Mutating a minibinder against an HxlR family regulator

The target was a DNA-binding HxlR family transcriptional regulator from Methanococcus maripaludis.

Target sequence: MILKILSKKHVKEILKTIESHKSIYYGQLKKETGLNSGNLSKLLNELLDFGFITKEEVPTDTKIINVYYDLTEKGKEALKVYEIIDRLS

Starting binder sequence: SNLSKAELLARISDLMIDEVARLTSAGLKELVKKMGLGKREAGELFRAVAVAVISRRTGVPEHLVRRKTKKRADAEIEKFLEDLAND

A model of the two together, with the target as the first chain:
Amino acid sequence: MILKILSKKHVKEILKTIESHKSIYYGQLKKETGLNSGNLSKLLNELLDFGFITKEEVPTDTKIINVYYDLTEKGKEALKVYEIIDRLS
Amino acid sequence: SNLSKAELLARISDLMIDEVARLTSAGLKELVKKMGLGKREAGELFRAVAVAVISRRTGVPEHLVRRKTKKRADAEIEKFLEDLAND
């Protein structure tokens, strides 16, 4: 289960991008990863379900809600999986 | 040039499997605790990391590494989980 999500294409990139921005806006995350909205949303929902990231919804002056993502401590530890593989390889 | 399946698998030795298993166990110990993984998830993570490491070291595709190491996998997972529980 945990491996299935961590092995999916782009998951390492998504987690690293979130880590580097410290609470990244959805639009910026999409821009930096180059993913279409469907693929990105699906992966973000899986990462939320696994507890690797959190979501914060921030209302604006309009009816638009800005969505921000950040890593949980579990997400920060999951990034170490990739580092361990690199180190031991 | 392309290596045959047999030539690729020959790159995986019992010594390499032993070494990778020990290094994977040591590398994952604290991470598994901090992530709060249960035994099943911890064992799955152990195997996946070890398979990935062997695959990268040898150039053998992961599915072949999994097949080659299948008999060793349960025993190595049990050792990892026992070590984790005793720490």

Every structure and binding outcome here came from a prediction, and none was measured.

The first round made two mutations in the binder, M35V and V53E. M35, in helix 2, lay against the target's I2, K74, E77 and A78, and V53, in helix 3, against its I85 and L88. For predicted binding, the pair was highly detrimental, and the starting design was kept. The binder could no longer be placed reliably on the target. Shortening the methionine and putting a charge beside hydrophobic residues could each have done the damage.

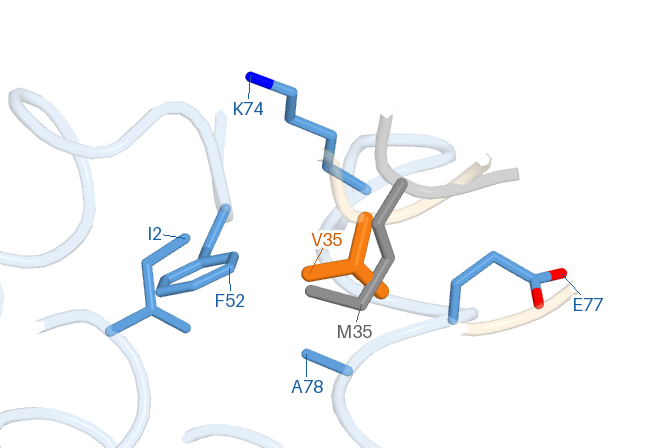
M35V with target I2, F52, K74, E77 and A78, showing the old side chain in gray, the new one in orange and the target's residues in blue. In every panel, a dashed line is a polar contact in that particular model; the text follows the consensus of the predictions, so the two can differ.

Round two combined G27V in helix 2 with A48S in helix 3. The glycine only grazed target I84 and R87, while the alanine rested on target L3. The predicted interface was better than that of the starting design, and both mutations were carried forward. V27 packed against I84, whereas S48 kept only a light contact with L3. Elsewhere, binder E41 reached target I2 and binder L31 lost target V81. Valine filling an empty space seemed the likelier source of the gain, though neither mutation was tested alone.

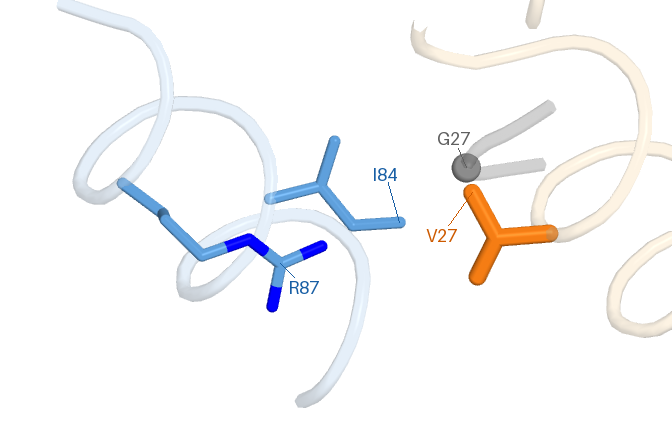
G27V with target I84 and R87.

Round three tried V53R, replacing the valine that sat on target I85 and L88. Introduced into the best design so far, it produced a large loss in predicted binding and was dropped. The arginine kept L88 and hydrogen-bonded to the backbone of target S89, but it left I85, and binder R57 lost its hydrogen bond to the L88 backbone. This spot probably suited a compact hydrophobic residue better than a long charged one, which would also fit the earlier result with glutamate.

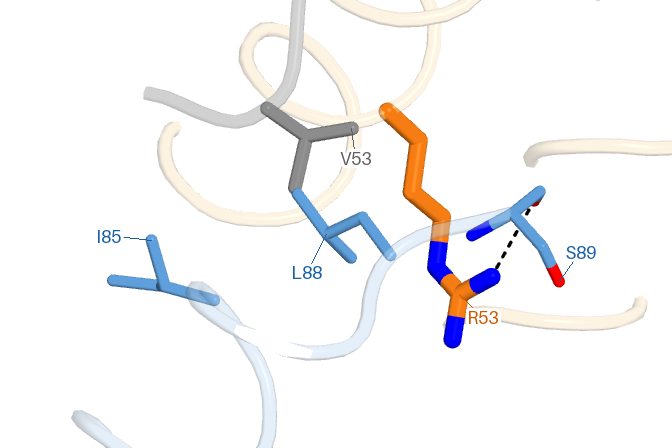
V53R with target I85, L88 and S89.

In round four, T24V changed a helix 2 threonine that just brushed target I84 and L88. As far as modelled binding went, it was neutral, and the threonine stayed. The valine made only a glancing contact with L88, while a few contacts elsewhere came and went. The two side chains are similar in shape, and the position was probably too peripheral for the hydroxyl to matter.

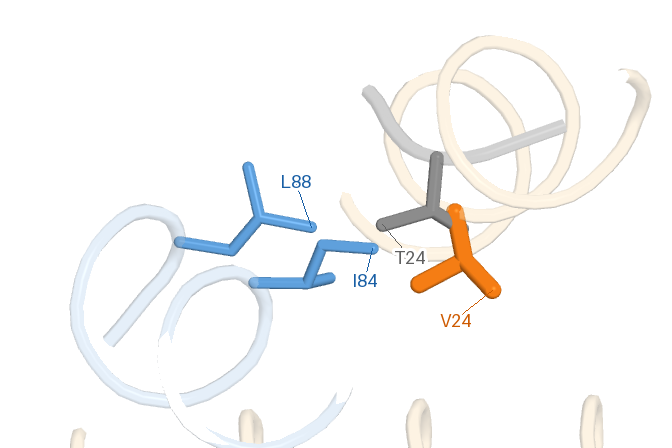
T24V with target I84 and L88.

Round five tested L45W in helix 3, where the leucine touched target L3 and V81. The computed interface was far worse than that of the best design so far, so leucine was retained. No dependable model of the complex emerged. My reading was that the large, rigid indole could not fit the space that leucine had occupied.

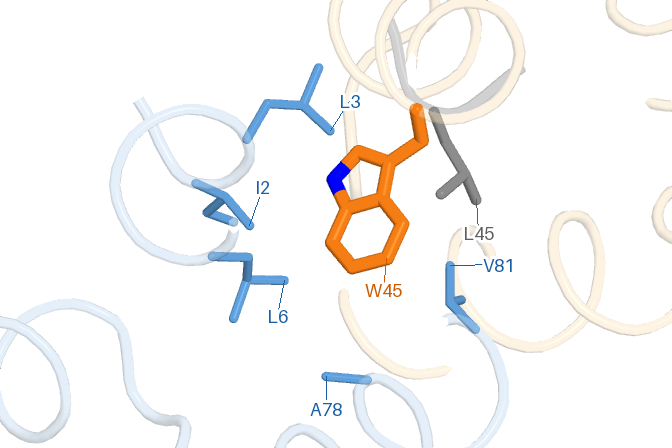
L45W with target I2, L3, L6, A78 and V81.

Round six reversed a charge in helix 3 with E44R. The glutamate was in marginal contact with target M1 and L3. The mutation produced a loss in predicted binding and was not kept. The arginine found no consistent partner on the target. An acidic residue may have been better suited to the neighborhood of the target's amino terminus: in the starting design, E44 had hydrogen-bonded to the M1 backbone.

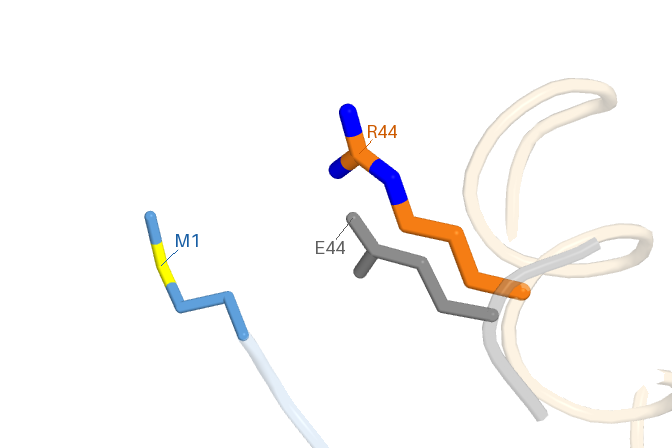
E44R with target M1.

Round seven paired L37F with R56V. L37, in the loop between helices 2 and 3, leaned on target I2. R56, in helix 3, lay along target I85 and S89 and formed a salt bridge with D86. The pair was very harmful to predicted binding and was discarded. F37 still touched I2, but V56 kept only S89. Binder M35 also lost target A78, and binder E41 lost I2. The cost could have come from extra bulk in the loop, from removing the arginine, or from both.

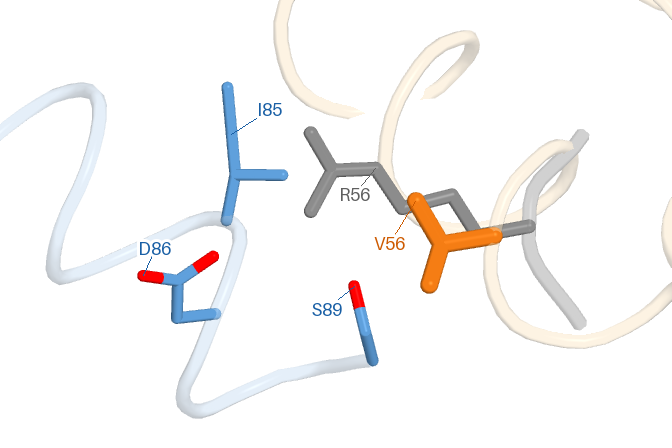
R56V with target I85, D86 and S89.

Round eight introduced L31P into helix 2, where the leucine lay against target E77 and K80. The predicted interface improved on the best design so far, and the proline was carried forward. It only skimmed target E77 and I84. Binder L45 switched from target L3 to I2, and binder E41 drew away from I2. These contacts did not explain the gain. Proline usually disturbs a helix, and here it may have let the binder settle differently, but that was only a guess.

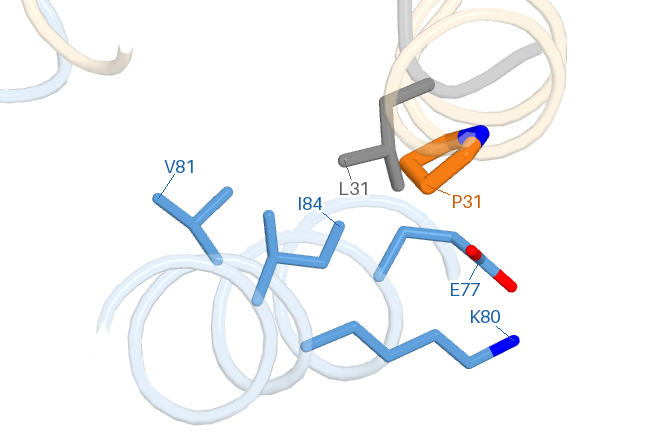
L31P with target E77, K80, V81 and I84.

Round nine enlarged two helix 2 neighbors with V27I and L28F. V27 by then touched both I84 and L88 of the target, and L28 barely reached I84. Together the mutations weakened modelled binding, and neither was kept. I27 held the same partners, F28 packed against target V81 and I84, and binder L45 regained target L3. More contact had not made a better design, perhaps because the added bulk was hard to accommodate.

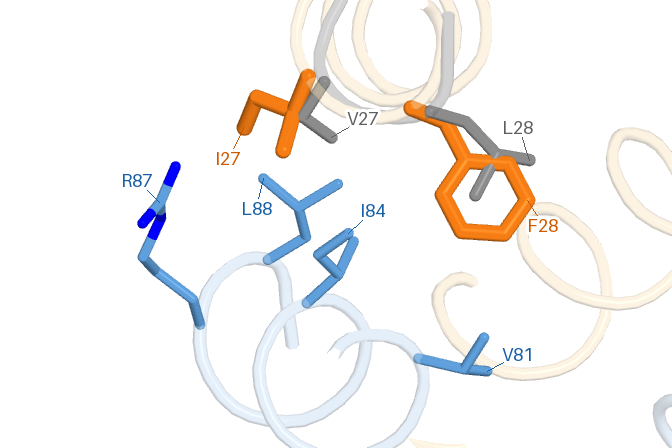
V27I and L28F with target V81, I84, R87 and L88.

Round ten made A52R in helix 3, at an alanine that touched only target I85. As far as predicted binding went, this was beneficial, and it joined the best design so far. The arginine kept I85, extended to target L3 and hydrogen-bonded to target S7. Its aliphatic stem probably covered hydrophobic surface while its polar tip reached a partner well beyond the range of alanine.

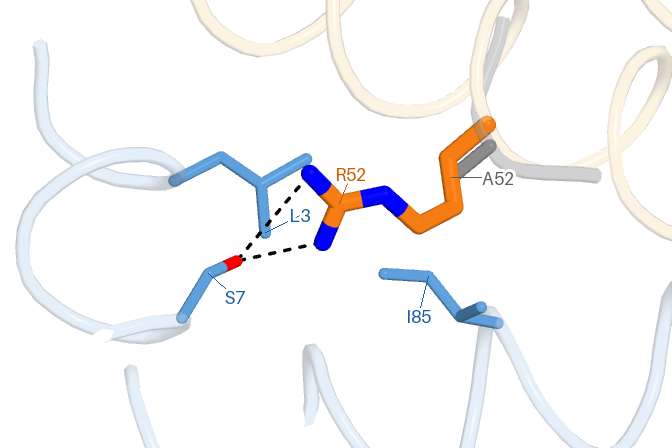
A52R with target L3, S7 and I85.

Round eleven combined P31K and L37I. The proline sat at the fringe of target E77, K80 and I84, and the loop leucine rested on target I2. The computed interface was worse than that of the best design so far, which stayed unchanged. K31 packed against K80 and I84, and I37 against I2 and target K74, while binder V27 lost target L88. Putting two lysines together may have been unfavorable, but losing the proline or branching the loop residue could equally have been responsible.

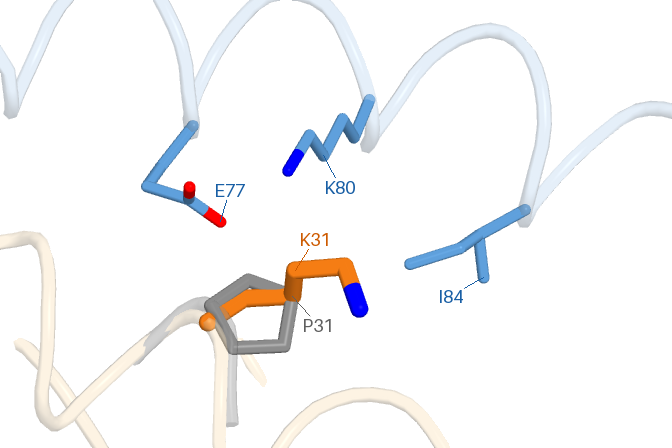
P31K with target E77, K80 and I84.

In round twelve, L28Q replaced a helix 2 leucine that made only faint contact with target V81 and I84. It produced a large loss in predicted binding and was rejected. The glutamine had no lasting contact with the target, though binder L45 picked up V81. So small a change in contacts hardly accounted for the result. The leucine may have supported the binder's own packing or sheltered the hydrophobic patch from water, both poor jobs for an amide.

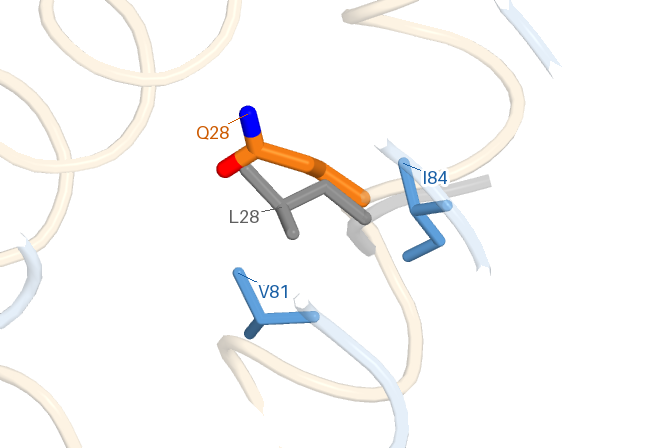
L28Q with target V81 and I84.

Round thirteen tried E41M with R52F, both in helix 3. E41 grazed target I2, while R52 lay across target L3 and I85 and bonded to S7. The pair was strongly detrimental to modelled binding and was set aside. M41 packed against I2, but F52 retained only I85, and binder V27 lost target L88. I suspected the phenylalanine, which cannot replace the arginine's hydrogen bond, although this round did not separate the two mutations.

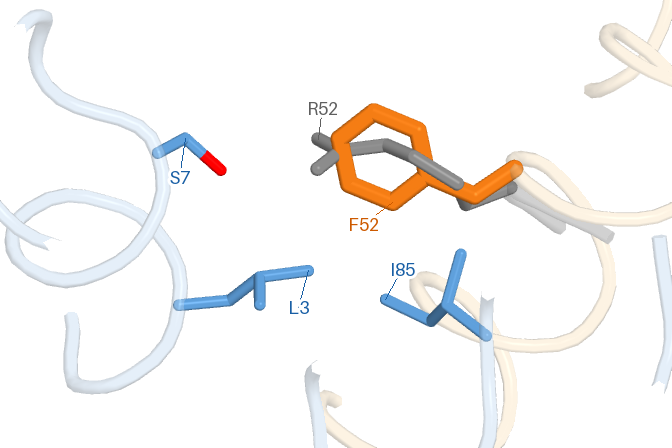
R52F with target L3, S7 and I85.

Round fourteen made R52S alone, replacing the same arginine with its contacts to target L3, S7 and I85. The predicted interface fell far below that of the best design so far, and arginine stayed. Serine touched only I85. Binder V27 again lost target L88, and binder L45 traded target I2 for L3 and V81. With the position isolated, the result supported the idea that arginine's reach and hydrogen bonding mattered, and that polarity alone was no substitute.

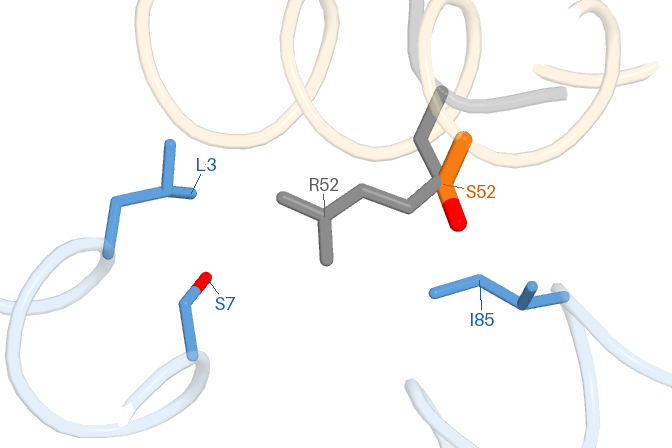
R52S with target L3, S7 and I85.

Round fifteen paired V27I with R56I. The valine sat on target I84 and L88, and the arginine touched target I85 and S89 and paired with D86. The mutations produced essentially no net change in predicted binding and were not adopted. I27 added target R87, I56 kept only S89, and binder V49 lost I85. Either the salt bridge was worth little or the isoleucine at 27 compensated for it. The result also cast some suspicion on L37F in round seven and L28F in round nine, without settling either case.

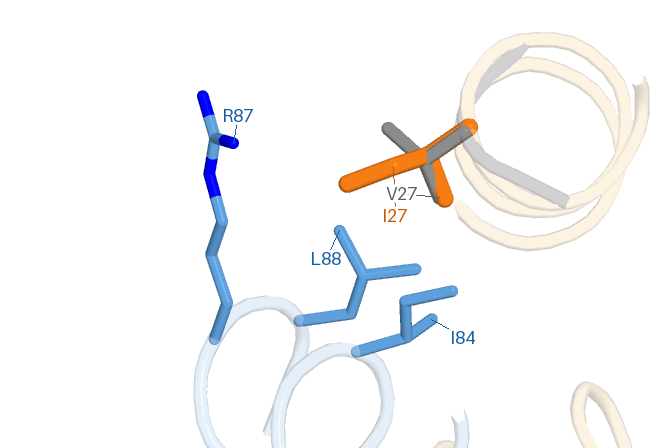
V27I with target I84, R87 and L88.

Round sixteen tested S48N, at a helix 3 serine that had by then settled against target L3. For computed binding it was neutral, and serine was kept. The asparagine touched the same leucine and found no further partner, so its amide probably had nothing to add.

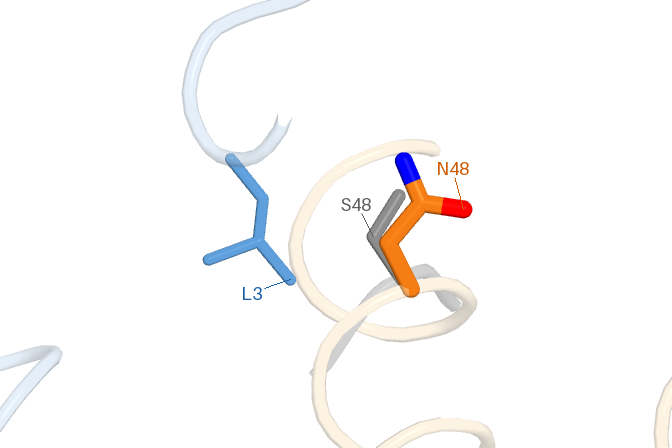
S48N with target L3.

Round seventeen introduced two acidic residues, L23E in helix 2 and S48E in helix 3. L23 rested on target L88, and S48 on target L3. The predicted interface was about equal to that of the best design so far, and neither mutation was retained. Each glutamate kept its predecessor's contact, while binder P31 gained target K80 and binder L45 gained target V81. Both sites were probably open enough for the methylene groups to pack while the carboxylates stayed in water.

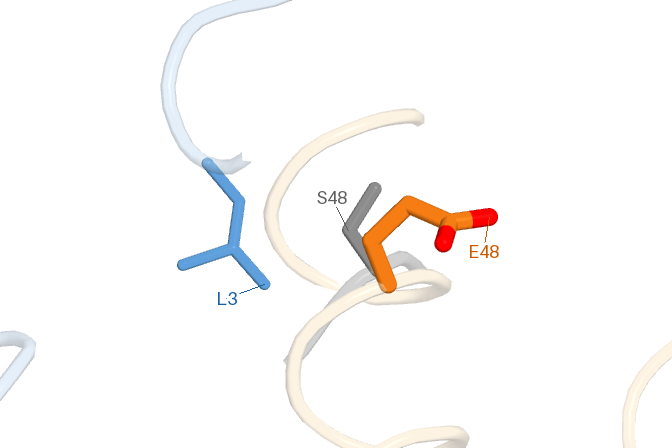
S48E with target L3.

Round eighteen made R57T in helix 3. The arginine hydrogen-bonded to the backbone of target L88 and lay against target S89. The mutation left predicted binding about where it was, and it was not taken up. Threonine scarcely reached either residue. A hydrogen bond at the very end of the target chain, presumably exposed to water, seemed to contribute little.

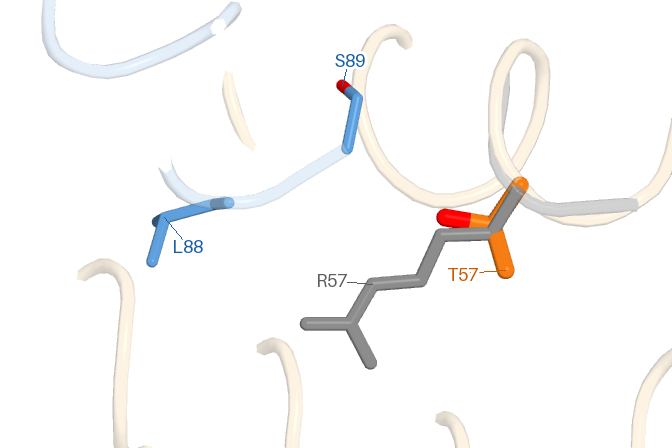
R57T with target L88 and S89.

The best design overall was the one from round ten, carrying G27V, L31P, A48S and A52R. Its interface was modelled with confidence, and it was predicted to bind far better than the starting design.

Final binder sequence: SNLSKAELLARISDLMIDEVARLTSAVLKEPVKKMGLGKREAGELFRSVAVRVISRRTGVPEHLVRRKTKKRADAEIEKFLEDLAND

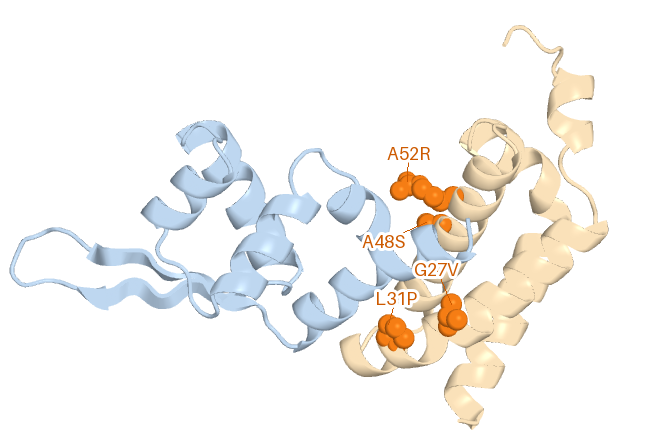
The whole final complex, with the target in pale blue, the binder in pale orange and the side chains that differ from the start as orange spheres.

The predictions favored a binder that covered the target's hydrophobic I2, L3, I84, I85 and L88 with moderately sized aliphatic side chains. In the final design these included V27, L37, L45, V49 and V53, with M35 lying against target K74 and A78. The clearest specific preference was for arginine at binder position 52, long enough to span target L3 and I85 and bond to S7. Leucine at 28, proline at 31 and glutamate at 44 were also favored, although they made little direct contact.

Binder positions 23, 24, 48 and 57 tolerated the changes tried, and the salt bridge from R56 to target D86 could be given up, at least alongside V27I. The predictions argued against tryptophan at 45, a charged residue at 53, glutamine at 28, arginine at 44 and shortening R52. They also gave no reason to add bulk simply to make more contacts.